Biochemist: A tyrosine near the C-terminus stands out at this site on the target, a MAM domain-containing protein from Patellogastropoda, the true limpets. We start from a 77-residue minibinder.

Target: MMRTLILFCCIAVVYSEMVAKGYPEPISYICDFSENLCNFHGNSTLMEWKIVNSTTGDLNRFLQTNATDTLDQNKYVLSRCYTVTSPKLCLSFRYKLTGSDVTKLFVKQKGGDKYQTWESKKEMVNQGWTEININVSLLPLQKEVQFLFKAILGGVSGNTVGIDDVILAPYEC

Starting binder: QPSLAGRPGKSTPEQDKQLHDLIVQLVYLKKSAISDEERQRRGEALLEQAAETASEDRLADVREALADFQRAERARQ

Predicted starting complex, target first:
Amino acid sequence: MMRTLILFCCIAVVYSEMVAKGYPEPISYICDFSENLCNFHGNSTLMEWKIVNSTTGDLNRFLQTNATDTLDQNKYVLSRCYTVTSPKLCLSFRYKLTGSDVTKLFVKQKGGDKYQTWESKKEMVNQGWTEININVSLLPLQKEVQFLFKAILGGVSGNTVGIDDVILAPYEC
Amino acid sequence: QPSLAGRPGKSTPEQDKQLHDLIVQLVYLKKSAISDEERQRRGEALLEQAAETASEDRLADVREALADFQRAERARQ
């Protein structure tokens, strides 16, 4: 108890000084989907991706989409629009691809920076949660960024894509 | 005068990688199925390391990681 209280006091003092000085942003944005969608939204489509509970007993919640019917339709979700002060960012998240080899996840900057596109490899299907760090470069005067996540499910029942623990850091990976 | 107190200057790529790894560990720790006491203890250690690692231009990231961790602790109560 005494050691824990001393550590709390030290940490509190550091943070109090930082707040008092009004340090400017940038900051890392963190979304673990535990409480809300963190303003992730679809074109039409909050129904296409939804928060689900983990089945592993850790009480984890994450964002998931799955094949609906036999239609071969891709499932899209947009991140919140991030306000940024650095042209170099690290986008980090965990993903889980379940089902057949057609199951795939793409991520790109909305608005046409195709050089920032990332896609999963089929070898990662059915490997559980996988961590990924993506270096993101913005245009010199760009102050906002939004990411488009796209799941390819091939209309195959049982194919799912999960996303969790999305972090946008104001520096390269 | 924060820079006169001997605080680190601009963050290096090595410092940024270390800080990012600590933030990722904090995010994963929030979800751990361990006791509240143990989670708090480990969280304090990680935040202390983050505060020691961060240069001035990254202190806001440490502040946000702390706030995020505290929000998760409150939500479990």

Structural biologist: That tyrosine is the target's Y171, which the binder's D16, H20 and R58 all touch. The structures are models, so every effect on binding is a prediction rather than a measurement.

Biochemist: The first mutant combines S3→N and D61→F. The binder's S3, in a loop, has no lasting contact. Its D61, in helix 3, touches the target's I27 and P170 and hydrogen-bonds to the target's S28. Is the pair harmful or helpful?

Structural biologist: Helpful, apparently, with a large predicted gain, so this becomes the working design. The binder repositions, and F61 lies against the target's A169, P170 and Y171, while the binder's H20 gains a hydrogen bond to Y171. N3 makes no lasting contact. An aromatic ring on that nonpolar patch is the likely explanation, though neither change is tested alone.

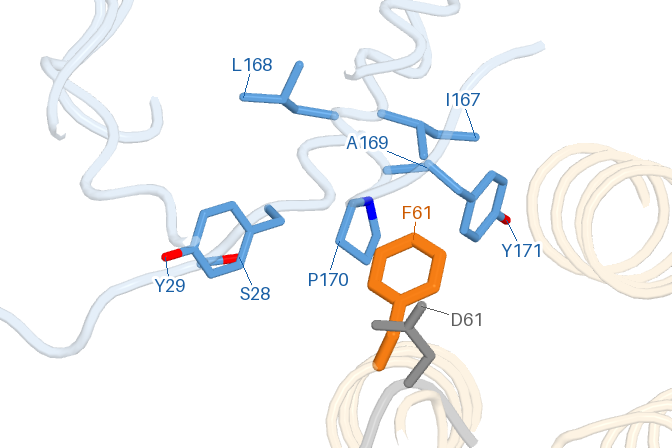
D61→F near the target's A169, P170 and Y171, with the old side chain gray, the new one orange and target residues blue. Throughout, dashed lines are the polar contacts of just the one model drawn; a bond that most other predictions lack is treated as absent in the text.

Biochemist: Next, F61→T with R76→S. The binder's F61 covers that patch, and its R76, late in helix 3, touches the target's L59. Is this neutral for binding?

Structural biologist: No, it's predicted to be detrimental, and we keep the working design. T61 hydrogen-bonds to the target's S28, much as the aspartate did, and leaves the patch uncovered. S76 loses L59. Either loss could be responsible.

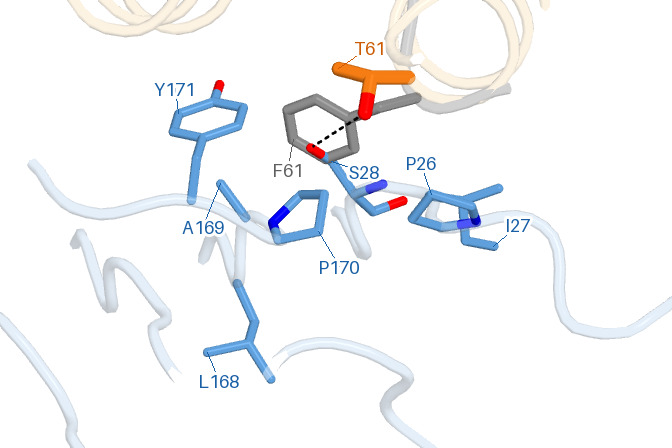
F61→T beside the target's S28, P170 and Y171.

Biochemist: The binder's R71, in helix 3, forms salt bridges with the target's D32 and E35. What is your best estimate for R71→Q: does it strengthen, weaken or preserve binding?

Structural biologist: Weakens it greatly, by this estimate. Q71 finds no stable partner and the binder shifts. Glutamine is polar but uncharged, so I infer that this acidic loop favors a positive charge opposite it.

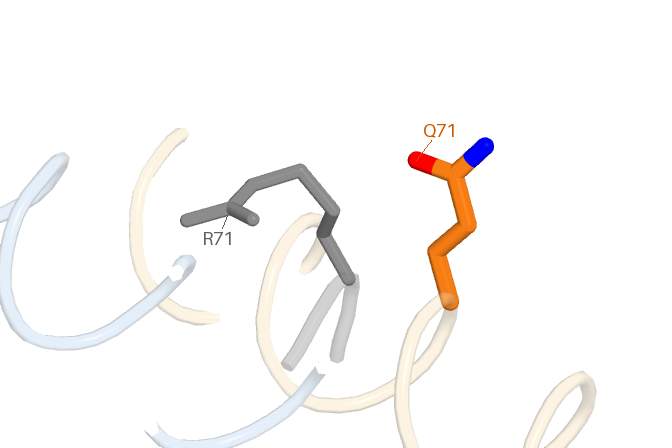
R71→Q, with the old binder overlaid on the new pose and no target residue near enough to draw.

Biochemist: Now R76→G alone, replacing the binder arginine that touches the target's L59. Harmful or helpful?

Structural biologist: Very harmful, the models suggest. They cannot place the binder reliably, so there are no new contacts to read. Glycine removes the side chain and may loosen the helix end, but one peripheral contact hardly explains so large an effect.

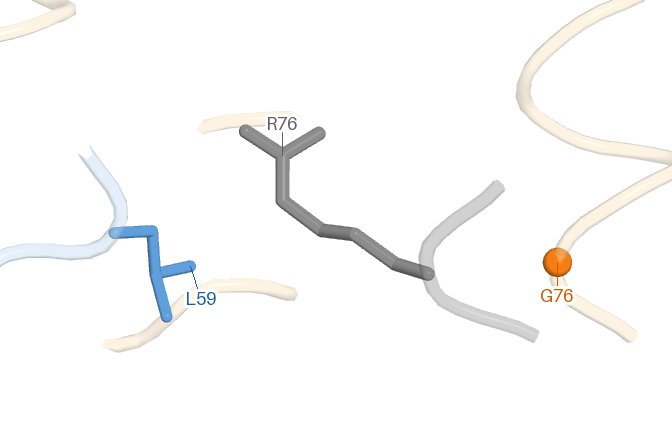
R76→G near the target's L59, with the mutant overlaid on the earlier pose.

Biochemist: The binder's E64, in helix 3, touches the target's S28 and Y29 and hydrogen-bonds to the backbone of Y29. Is E64→I a neutral change?

Structural biologist: No, it's predicted to be beneficial, and it joins N3 and F61 in the working design. I64 rests against the target's I30, and the binder's F61 now also reaches the target's L168. Nonpolar packing seems worth more here than the hydrogen bond, perhaps because a polar group must give up water to form one.

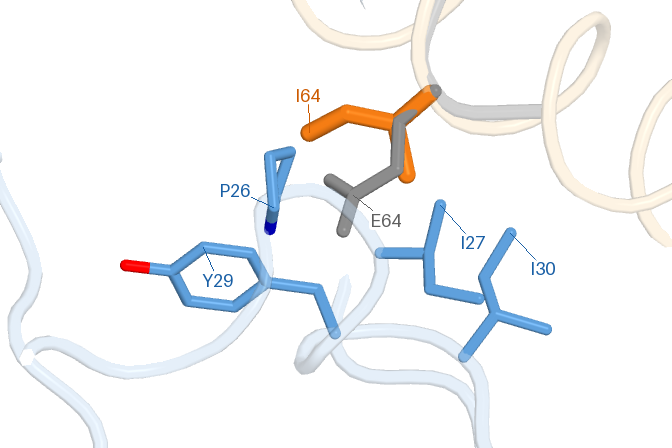
E64→I among the target's I27, Y29 and I30, with the old binder overlaid on the new pose.

Biochemist: The binder's D16, in helix 1, sits against the target's Y171. Would you estimate that D16→Y strengthens, weakens or preserves binding?

Structural biologist: Weakens it severely, by this estimate, and no dependable pose emerges. The larger ring may crowd Y171, which already has several binder neighbors, but that is conjecture.

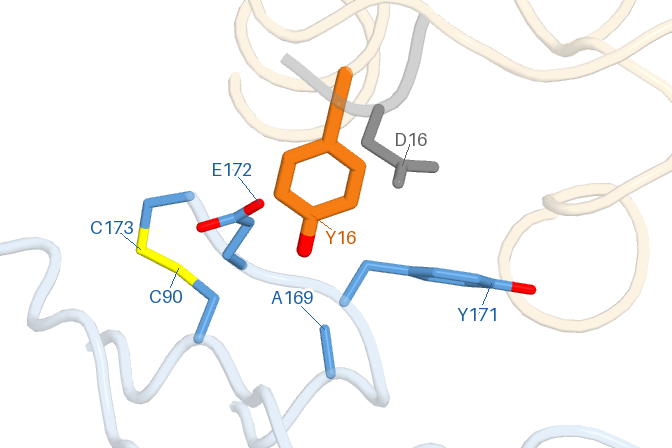
D16→Y near the target's C90, Y171 and C173.

Biochemist: The binder's R58 also touches the target's Y171, from the loop before helix 3. Does R58→P harm or help?

Structural biologist: It's predicted to do great harm, leaving the binder's placement uncertain. Proline lacks the long side chain that can lie along a tyrosine ring, and it restricts the loop's backbone. Either might matter.

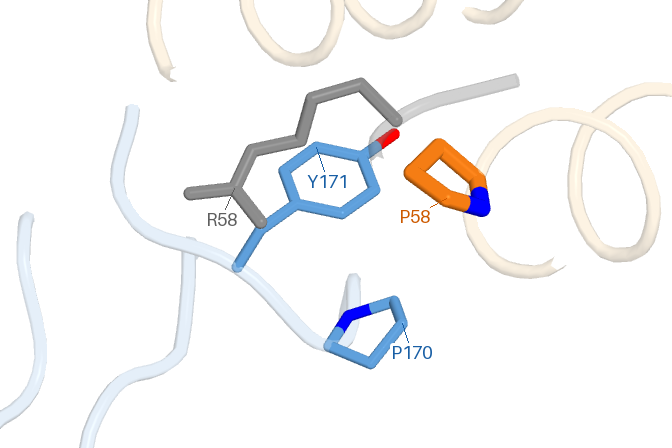
R58→P beside the target's P170 and Y171.

Biochemist: Now K31→R with F61→L. The binder's K31, in helix 1, forms salt bridges with the target's D164 and D165, and hydrogen-bonds to the target's N60 and the backbone of its D32 and R61. The binder's F61 spans target residues L168 to Y171. Are these conservative changes neutral?

Structural biologist: No, together they're strongly detrimental in the prediction. The pose moves. R31 keeps both salt bridges but loses the bond to the target's R61 and presses on the target's R94, another positive charge. L61 touches only the target's S28 and Y171. Repulsion and poorer coverage of the patch are both plausible, and I can't separate them.

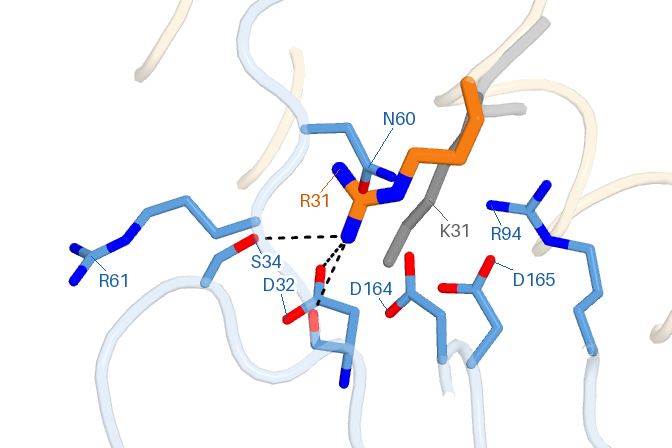
K31→R among the target's N60, R94, D164 and D165.

Biochemist: The binder's R63, in helix 3, has no persistent contact in the working design. What is your estimate for R63→H?

Structural biologist: Binding is roughly preserved, by this estimate, so R63 stays. H63 meets the target's Y15 and M18, and the binder's L66 reaches the target's I11. These lie outside the main site, in an N-terminal stretch that may be too mobile to offer much grip.

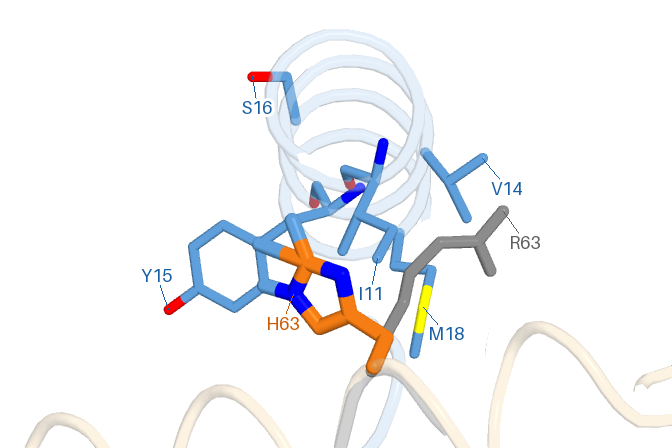
R63→H near the target's Y15 and M18, with the old binder overlaid on the new pose.

Biochemist: The binder's H20, in helix 1, touches the target's C90 and Y171 and hydrogen-bonds to its S92 and Y171. Is H20→I harmful or helpful?

Structural biologist: Harmful, apparently, with a large predicted loss. I20 still contacts C90 and Y171 and adds the target's A169, but both hydrogen bonds vanish and the binder shifts. Histidine probably suits this spot because it can pack and also satisfy two hydroxyl groups.

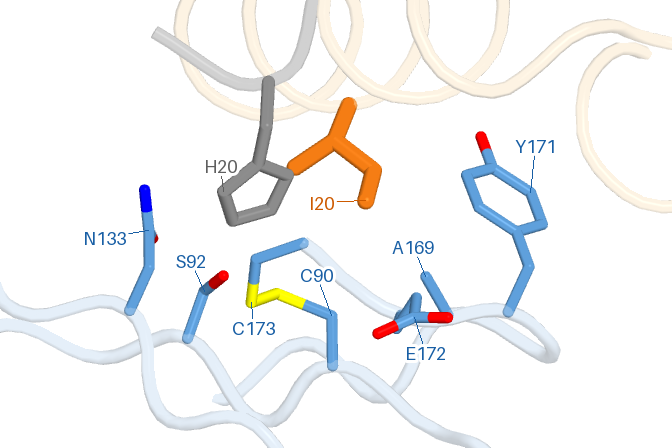
H20→I beside the target's C90, S92, A169 and Y171.

Biochemist: Back to the binder's R58, against the target's Y171. Is R58→W neutral?

Structural biologist: No, it's predicted to be very detrimental, with no trustworthy arrangement of the complex. Since proline and tryptophan both fare badly, the position may need arginine's flexible reach or its charge, though these models can't show which.

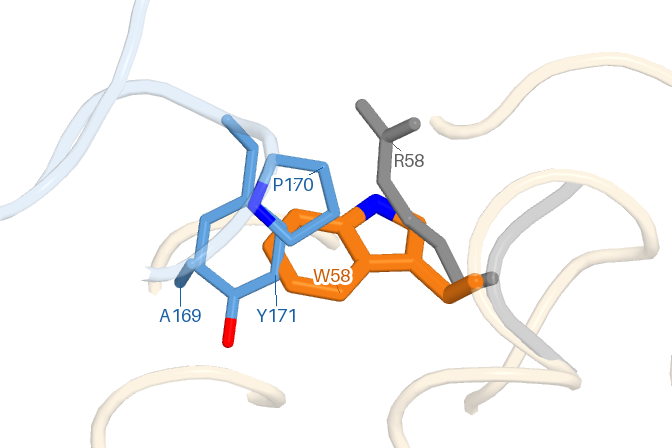
R58→W near the target's A169, P170 and Y171, with the mutant overlaid on the earlier pose.

Biochemist: The binder's A67, in helix 3, only grazes the target's I27. Would A67→Q strengthen, weaken or preserve binding?

Structural biologist: It more or less preserves predicted binding, and we keep the alanine. Q67 settles on no target residue. Both residues suit a helix, and the position presumably lies too far toward the rim to matter much.

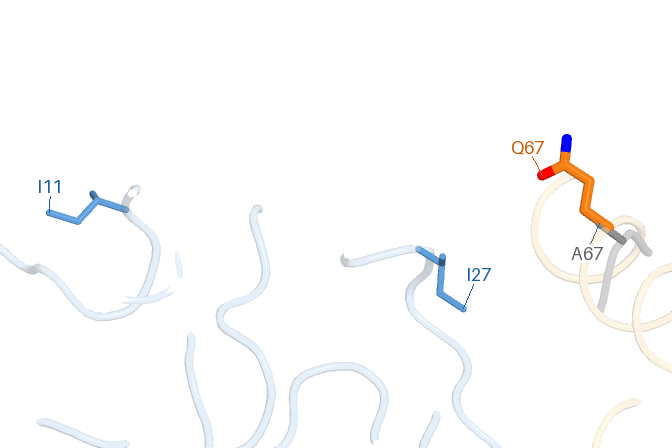
A67→Q near the target's I11 and I27.

Biochemist: And I64→N, where the binder's isoleucine rests on the target's I30? Harmful or helpful?

Structural biologist: Harmful, according to the prediction. N64 hydrogen-bonds to the backbone of the target's I27 and Y29 but gives up I30, and the binder's F61 loses the target's L168. Glutamate and asparagine both make backbone bonds here and both trail isoleucine, which supports a preference for nonpolar packing.

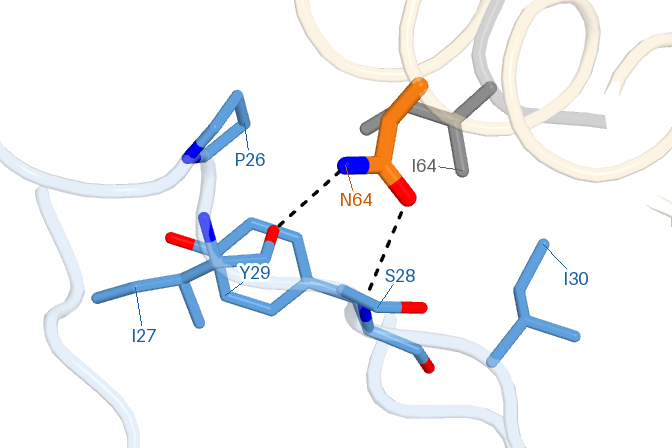
I64→N beside the target's I27, Y29 and I30.

Biochemist: The binder's V27, in helix 1, nestles against the target's I30, D165 and I167. Is V27→W a neutral change?

Structural biologist: No, it's expected to be highly detrimental. W27 keeps those neighbors, adds the target's D32 and hydrogen-bonds to D165, but the binder is displaced. Its H20 loses the target's C90, and its K31 loses both bonds to the target's backbone. The ring seems too large, making its own contacts at the expense of others.

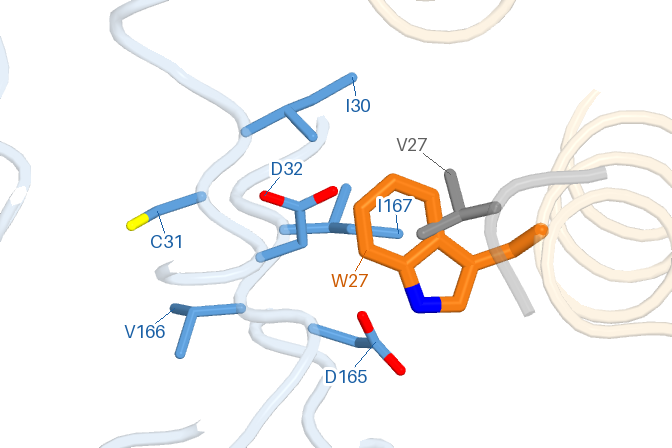
V27→W among the target's I30, D32, D165 and I167.

Biochemist: The binder's K17, in helix 1, touches the target's terminal C173. What is your best estimate for K17→R?

Structural biologist: Preserves binding, near enough, by this estimate, so K17 stays. R17 only brushes C173. Both side chains are long and positive, and this edge contact probably contributes little.

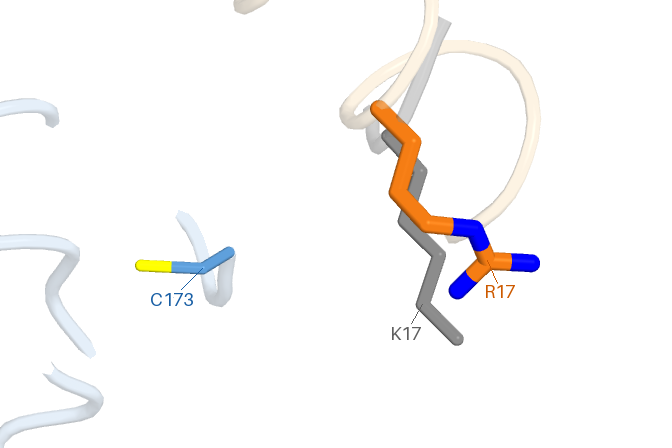
K17→R beside the target's C173.

Biochemist: Which design is best overall?

Structural biologist: The one carrying S3→N, D61→F and E64→I. It is predicted to bind far better than the start, with a confidently modelled interface.

Final binder: QPNLAGRPGKSTPEQDKQLHDLIVQLVYLKKSAISDEERQRRGEALLEQAAETASEDRLAFVRIALADFQRAERARQ

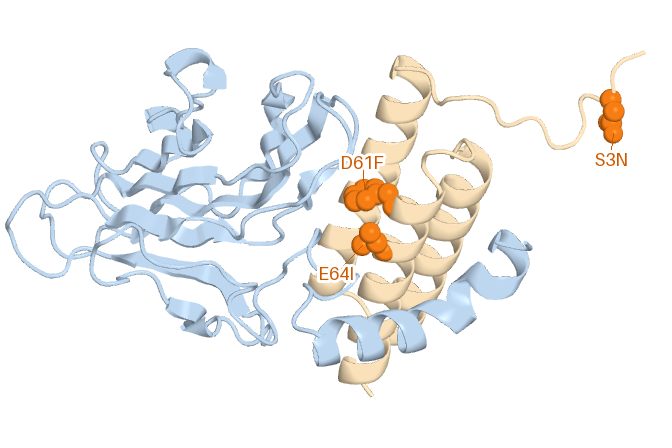
The final complex, with the target pale blue, the binder pale orange and side chains that differ from the start as orange spheres.

Biochemist: So what does this target want from a binder?

Structural biologist: The predictions favor nonpolar packing in two places. One is the target's L168 to Y171, covered by an aromatic ring at binder position 61. The other surrounds the target's I30, met by isoleucine at binder position 64 and a compact valine at 27. Around the target's Y171, they favor keeping the binder's D16, R58 and hydrogen-bonding H20.

The acidic side appears to want positive partners: the binder's K31 for the target's D164 and D165, and its R71 for the target's E35. The binder's K30, paired with the target's D32, and its Y28, against the target's R94, E131 and D165, also contribute contacts but are untested. Binder positions 17, 63 and 67 tolerate the changes tried.

The models argue against large aromatics at binder positions 16, 27 and 58, proline at 58, glycine at 76, polar residues at 64, and losing the charge at 71 or the hydrogen bonds at 20. They favor side chains that fit without displacing their neighbors' contacts.